# Mutating a minibinder against a Bacteroidales ATP-binding protein

The target is an ATP-binding protein from Bacteroidales: LLYVKAFIERMIELARHQNPCDTICFHTEISPADLILYADENLIAQVVINLLKNAIQAIGSQPDGRIELRAYCNDMEEIWIEIKNNGPEIPSEIAEHIFIPFFTTKENGSGIGLSISRQIMRLSGGSLTLLREKETTFILKFK

The starting binder has 63 residues: QNDMRLLSLDEIQEFVEELEKIMREYIRKNGGKSSPEEDERFFERTWDRLKRIFVRRARRRRQ

The predicted pose of the binder on its target:
Amino acid sequence: LLYVKAFIERMIELARHQNPCDTICFHTEISPADLILYADENLIAQVVINLLKNAIQAIGSQPDGRIELRAYCNDMEEIWIEIKNNGPEIPSEIAEHIFIPFFTTKENGSGIGLSISRQIMRLSGGSLTLLREKETTFILKFK
Amino acid sequence: QNDMRLLSLDEIQEFVEELEKIMREYIRKNGGKSSPEEDERFFERTWDRLKRIFVRRARRRRQ
């Protein structure tokens, strides 16, 4: 019940309104262009907005800040939405803890948003994962 | 059984804000010494309690 391209475009506009990000370039790649996702729009919007906020905050005032959103159907017929940013890498020693409810609010976090996002994805029958490479990528996986 | 689907975007945002408030108070009281397992259980119980409140209100609003 979601037309993914239009949904992602609305999420970017909303996130830009809510968070200062004048120097950040947003890129999208939706394949196929008419990709459809069966999910609750309001619940998934909360996840995507939180992840975009985290990405904007991670980039801060960094020159050449960039956020990439990709959505596609993989070889297993799962729909994935990837949100990648070129802000500072998440240190490996905290990456396995980043979804724990208190970790991000205790010292260096902005709240429990990642824990909430993971719970929403679980309730939707999917998952939220972190891919640690050169650039931070959060992946919403839908069955 | 995903009754959260009954909530509007505004209601989901209110749910998230209330959950954050409760979780911050929990962290403050425990001084950051609770185990990950205890934190997860508290999160899950709080989630369920708030969900019941918000879903019940959303059902009343609809009729």
């Amino acid at each position: 019940l979601l037309y993914v391209k239009a949904f992602i475009e609305r999420m970017i506009e909303l996130a830009r309104h809510q968070n200062p990000c004048d120097t950040i370039c947003f890129h999208t790649e939706i394949s196929p262009a008419d990709l459809i996702l069966y999910a609750d729009e309001n619940l998934i919007a909360q996840v995507v907005i939180n992840l975009l906020k985290n990405a904007i905050q991670a980039i801060g005032s960094q020159p050449d800040g960039r956020i990439e959103l990709r959505a596609y159907c993989n070889d297993m017929e799962e729909i994935w939405i990837e949100i990648k940013n070129n802000g500072p890498e998440i240190p490996s020693e905290i990456a396995e803890h980043i979804f724990i409810p208190f970790f991000t609010t205790k010292e260096n976090g902005s709240g429990i948003g990642l824990s909430i996002s993971r719970q929403i994805m679980r309730l939707s029958g999917g998952s939220l994962t972190l891919l640690r490479e050169k650039e931070t990528t959060f992946i919403l996986k839908f069955k | 059984q995903n009754d959260m689907r009954l909530l509007s975007l505004d209601e989901i945002q209110e749910f998230v804000e209330e959950l954050e408030k409760i979780m911050r108070e929990y962290i403050r009281k425990n001084g950051g010494k609770s185990s990950p397992e205890e934190d997860e259980r508290f999160f899950e119980r709080t989630w369920d309690r708030l969900k019941r409140i918000f879903v019940r209100r959303a059902r009343r609003r609809r009729q």

All structures and binding outcomes here are computed predictions, untested by experiment.

## M4I and L19W

Swap in M4I and L19W and the binder is predicted to end up far weaker. In the starting design, loop residue Met4 rests on the target's Leu43, and Leu19 in helix 1 meets its Ile112 and Ile116. The variant cannot be placed reliably, perhaps because tryptophan is too bulky there. The starting design remains the current lead.

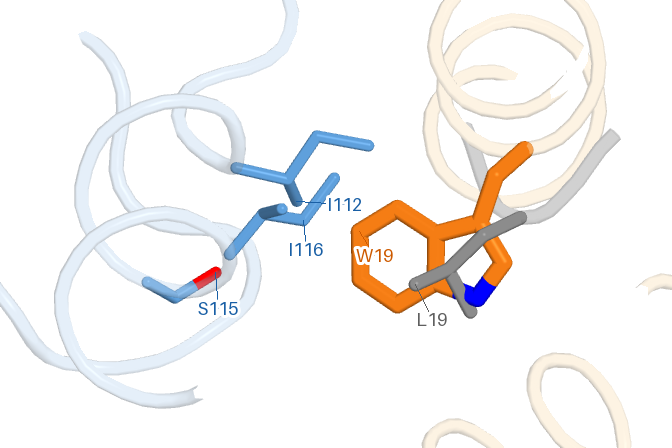
L19W beside target Ile112, Ser115 and Ile116, with the old side chain gray, the new one orange and target residues blue. These views use one predicted model apiece and draw its polar contacts as dashes; the description keeps to bonds found in a majority of the models.

## E20V and M23L

Introduced into the current lead, E20V and M23L produce a loss in predicted binding. In helix 1, Leu23 keeps methionine's contacts with target Phe102 and Ile112, but Val20 only grazes Ile112, where glutamate packed. Binder Leu19 loses that residue too, so the shorter side chains may leave this hydrophobic patch less well covered.

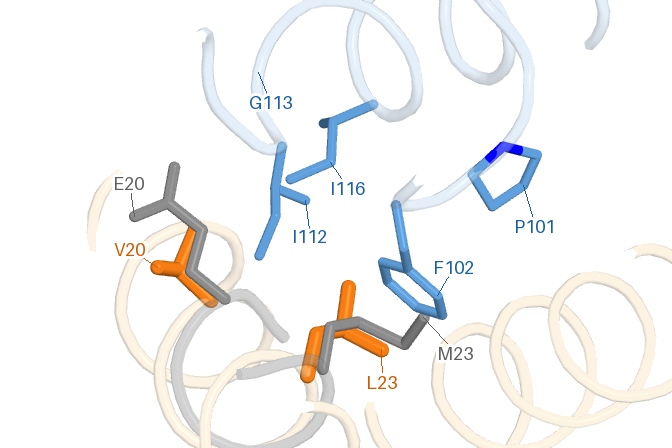
E20V and M23L near target Phe102, Ile112 and Ile116.

## M4I and F43M

In the modelled complex, M4I with F43M is an affinity-reducing change. Ile4 still meets target Leu43. Phe43 in helix 2 spans target Pro101, Ile112, Ser115, Ile116 and Gln119, whereas methionine keeps only Ser115, and binder Leu19 and Trp47 also lose packing. The missing ring is the likelier cause.

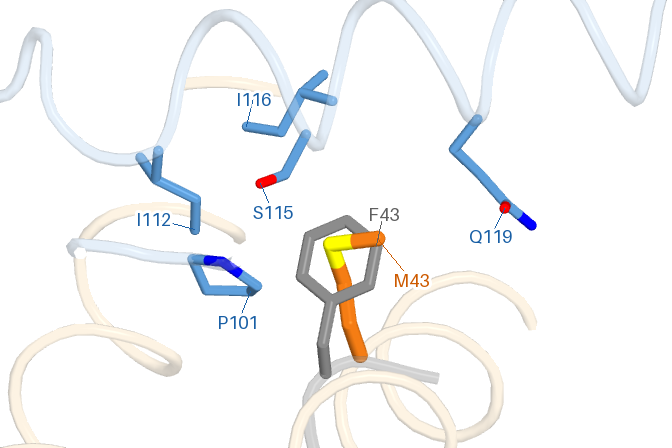
F43M among target Pro101, Ile112, Ser115, Ile116 and Gln119.

## S8R and Q13F

Swap in S8R and Q13F and the design is expected to bind much like the current lead, which stays. Before and after, loop position 8 only brushes target Asn42, and position 13 in helix 1 only brushes target Gln46. Larger side chains seem to find little to grip at these margins.

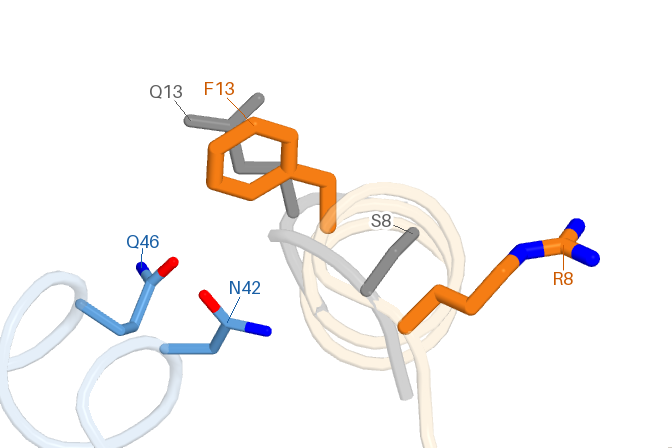
S8R and Q13F beside target Asn42 and Gln46.

## L9F and K21R

Introduced into the current lead, L9F and K21R produce a gain in predicted binding. In helix 1, Phe9 keeps leucine's contact with target Asn42 and also reaches the target's Leu14 and Ala45. Position 21 has no lasting contact either way, so the ring's extra nonpolar packing probably explains the gain. Both mutations carry forward.

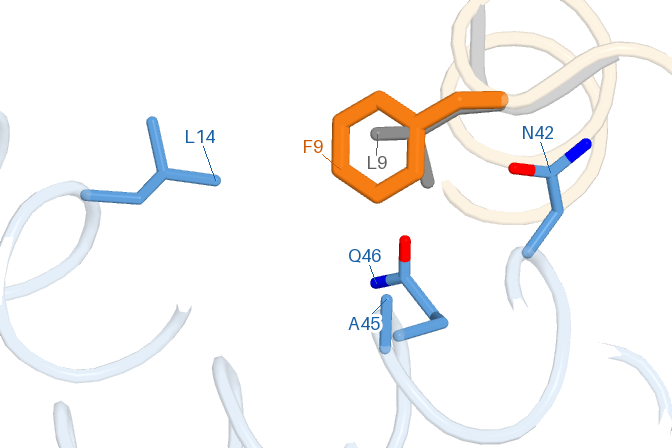
L9F with target Leu14, Asn42, Ala45 and Gln46.

## G32W and W47N

For the complex, G32W with W47N sharply reduces predicted affinity, leaving no dependable pose. In the current lead, loop residue Gly32 skims target Lys106, while Trp47 in helix 2 lies across target Ile116, Gln119, Ile120 and Leu123. A small polar asparagine would cover that largely hydrophobic surface poorly, though replacing glycine could also strain the loop.

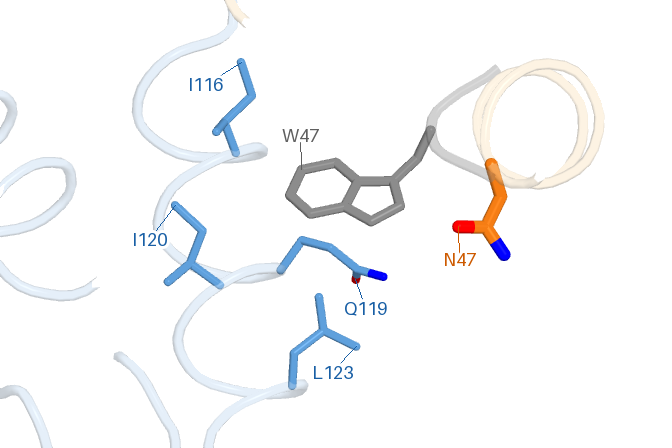
W47N laid onto the earlier design's pose, with target Ile116, Gln119, Ile120 and Leu123.

## D39Y and W47T

Swap in D39Y and W47T and the binder comes out far weaker in the prediction, with its placement uncertain. Threonine, like asparagine, is probably too small and polar to replace Trp47. However, Asp39 in helix 2 leans on target Phe102, and a tyrosine there may contribute.

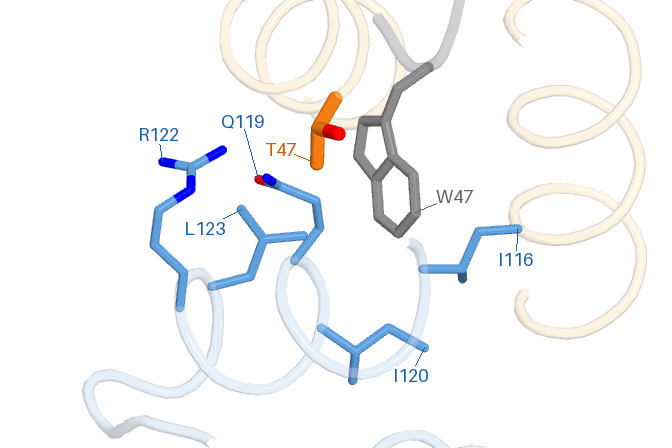
W47T near target Ile116, Gln119, Ile120 and Leu123.

## L19R and R24L

Introduced into the current lead, L19R and R24L produce a large loss in computed binding, and no trustworthy pose emerges. In helix 1, Leu19 normally sits against target Ile116, and Arg24 hydrogen-bonds to the backbone of target Gly109. Pushing a charge onto hydrophobic surface is plausibly costly, and leucine cannot supply arginine's hydrogen bond.

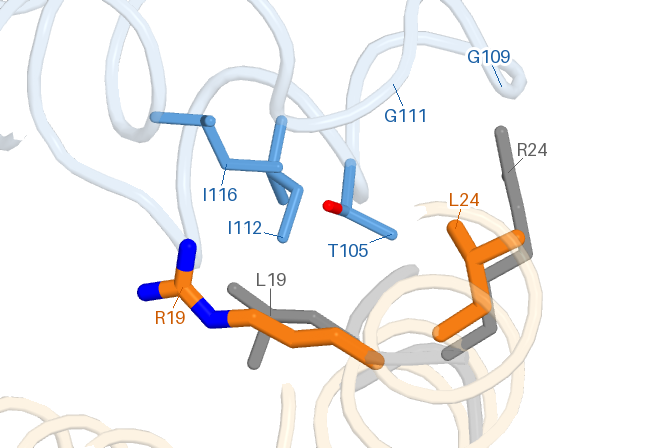
L19R and R24L laid onto the earlier design's pose, with target Gly109, Ile112 and Ile116.

## L7I and D39E

In the modelled complex, L7I with D39E is a strongly affinity-reducing change. Loop residue Leu7 makes a backbone hydrogen bond to target Asn42, which Ile7 hardly reaches, while Glu39 keeps aspartate's contact with target Phe102. A beta-branched residue may shift the loop, but the contacts do not account for so large a drop.

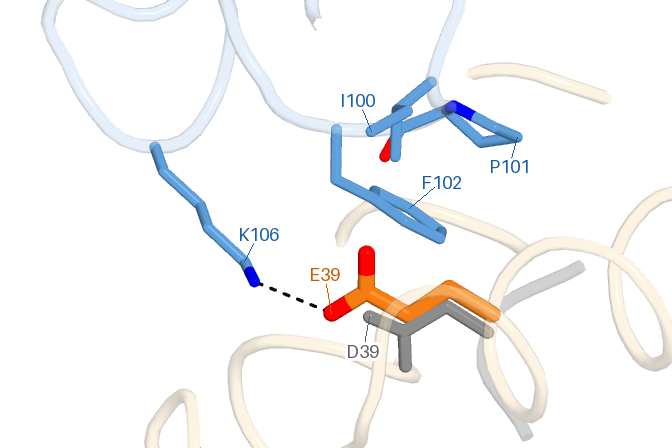
D39E near target Ile100, Pro101, Phe102 and Lys106.

## R24K and F43I

Swap in R24K and F43I and the predicted result is a much weaker binder. Lys24 loses the hydrogen bond to target Gly109, and Ile43 holds none of phenylalanine's contacts. Binder Val16 and Trp47 also lose packing. New contacts, from binder Met23 to target Phe102 and a salt bridge from binder Glu44 to target Arg122, do not compensate.

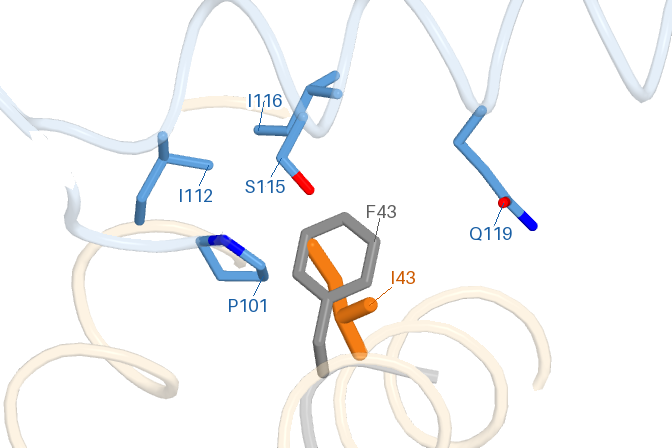
F43I among target Pro101, Ile112, Ser115, Ile116 and Gln119.

## N2D and R24I

Introduced into the current lead, N2D and R24I produce no net change in predicted binding and are not kept. Asp2 gives up asparagine's glancing contacts, and Ile24 loses the hydrogen bond to target Gly109, while binder Met23 gains target Phe102. That bond looks dispensable, which points to L19R and F43I as the likelier causes of the earlier losses.

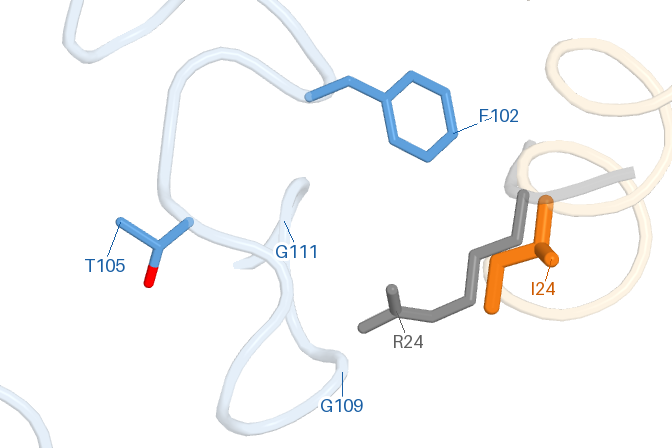
R24I near target Phe102, Thr105, Gly109 and Gly111.

## R5E and V16T

For the complex, R5E with V16T is predicted to enhance affinity. Loop residue Glu5 lies against target Asp40 as arginine did, now bringing like charges together. In helix 1, Thr16 keeps valine's contact with target Ile116 but not with Gln46. These contacts do not explain the gain, and neither mutation can be credited alone. Both enter the current lead.

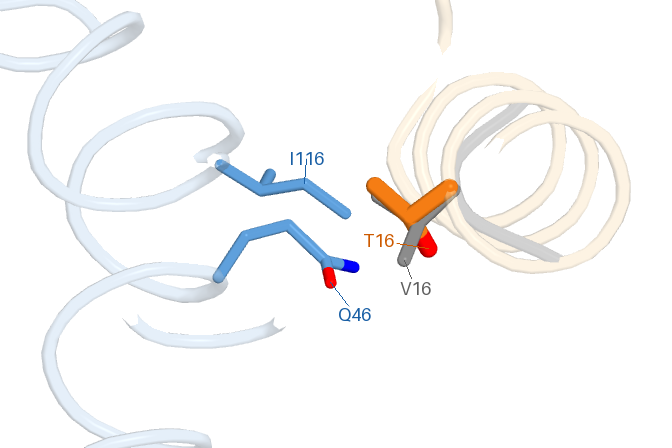
V16T beside target Gln46 and Ile116.

## F9E and F43K

Swap in F9E and F43K and the binder is expected to be far weaker, with no credible bound arrangement. In the current lead, Phe9 covers target Asn42 and Ala45, and Phe43 covers target Ser115, Ile116 and Gln119. Charged replacements probably forfeit that packing and are costly to bury, though their effects cannot be separated.

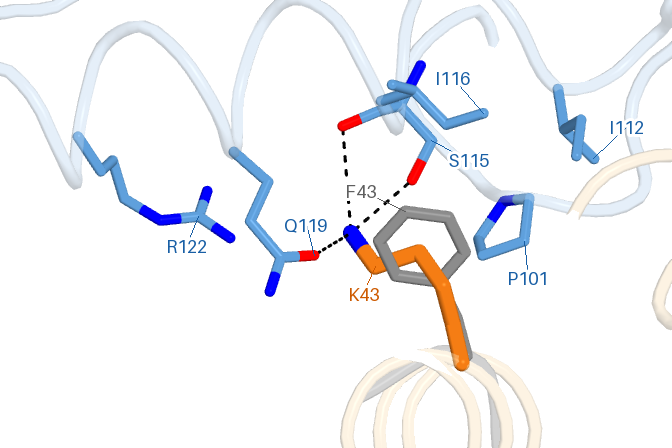
F43K near target Ser115, Ile116, Gln119 and Arg122.

## I12L and P36Q

Introduced into the current lead, I12L and P36Q leave computed binding about the same. Position 12 in helix 1 still meets target Asn42, Leu43 and Gln46, and position 36 in helix 2 still meets target Ile100. Both sites appear to tolerate these replacements, but neither mutation is retained.

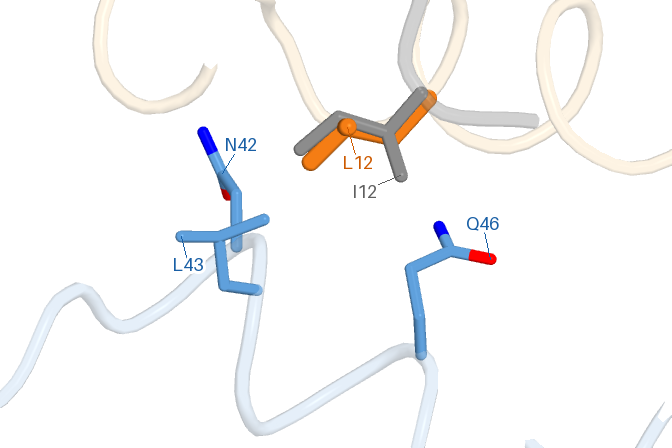
I12L with target Asn42, Leu43 and Gln46.

## I27N and W47F

In the modelled complex, I27N with W47F is an affinity-enhancing change. Asn27 in helix 1 stays against target Phe102. Phe47 keeps the target's Gln119 and Leu123 but releases its Ile116 and Ile120. Elsewhere, binder Asn2 gains target Leu123 and binder Tyr26 gains target Phe102, while binder Leu19 loses target Ile112. A smaller aromatic ring may let the binder settle differently, but the credit belongs to the pair, which carries forward.

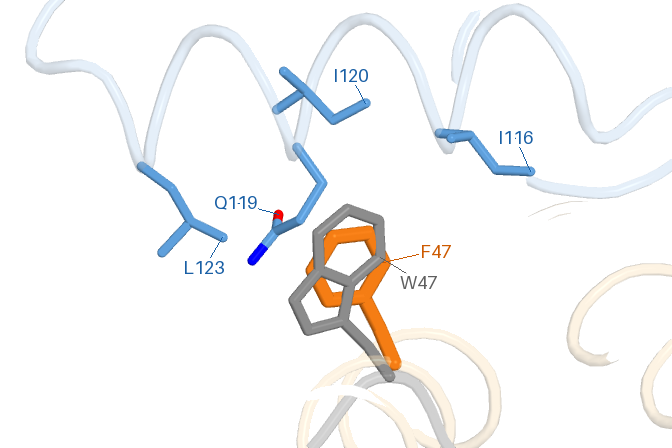
W47F beside target Ile116, Gln119, Ile120 and Leu123.

## L7M and E44Q

Swap in L7M and E44Q and the design is predicted to bind about as well as the current lead. Met7 only skims target Asn42, as Leu7 does by this stage. In helix 2, Gln44 trades a faint contact with target Arg122 for a hydrogen bond to target Gln119, which may merely replace bonds to water. Neither mutation is kept.

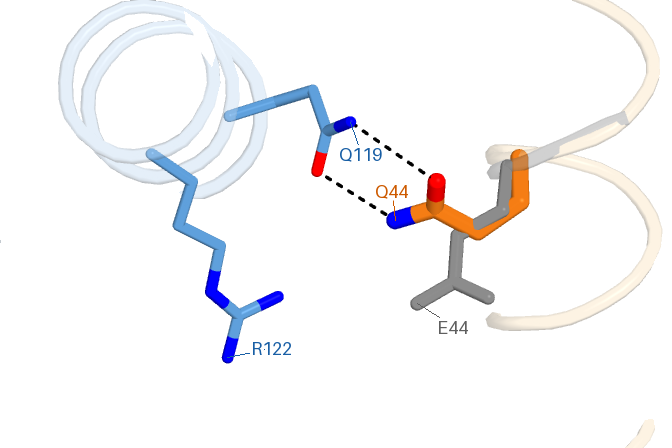
E44Q beside target Gln119 and Arg122.

## The final design

The best design carries R5E, L9F, V16T, K21R, I27N and W47F. It has a confidently modelled interface and is predicted to bind far better than the starting design.

Its sequence is: QNDMELLSFDEIQEFTEELERIMREYNRKNGGKSSPEEDERFFERTFDRLKRIFVRRARRRRQ

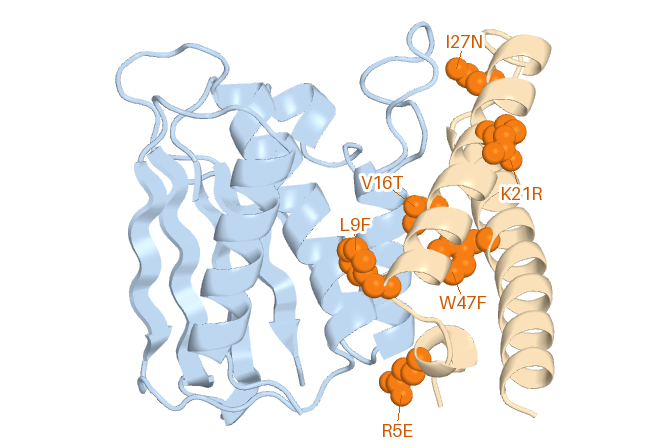
The final complex, with the target pale blue, the binder pale orange and side chains that differ from the start as orange spheres.

## What this target wants from a binder

The predictions favor aromatic side chains at binder positions 9, 43 and 47. Phe43 spans target Pro101, Ser115, Ile116 and Gln119, and every variant replacing it fares worse. Position 47 accepts phenylalanine or tryptophan against target Gln119 and Leu123, while Phe9 covers target Asn42 and Ala45.

Helix 1 supplies much of the remaining packing. Isoleucine or leucine at 12 suits the target's Asn42, Leu43 and Gln46. Binder Thr16 and Leu19 meet target Ile116, binder Glu20 and Met23 cover target Ile112, and binder Met23, Tyr26 and Asn27 gather around target Phe102. From helix 2, Glu40 adds a salt bridge to target Arg118.

The predictions disfavor variants with charge at 9, 19 or 43, tryptophan at 19, small polar residues at 47, or shorter side chains at both 20 and 23. Even the conservative pair L7I and D39E fares badly. Because all mutations come in pairs, these single-position preferences remain inferences.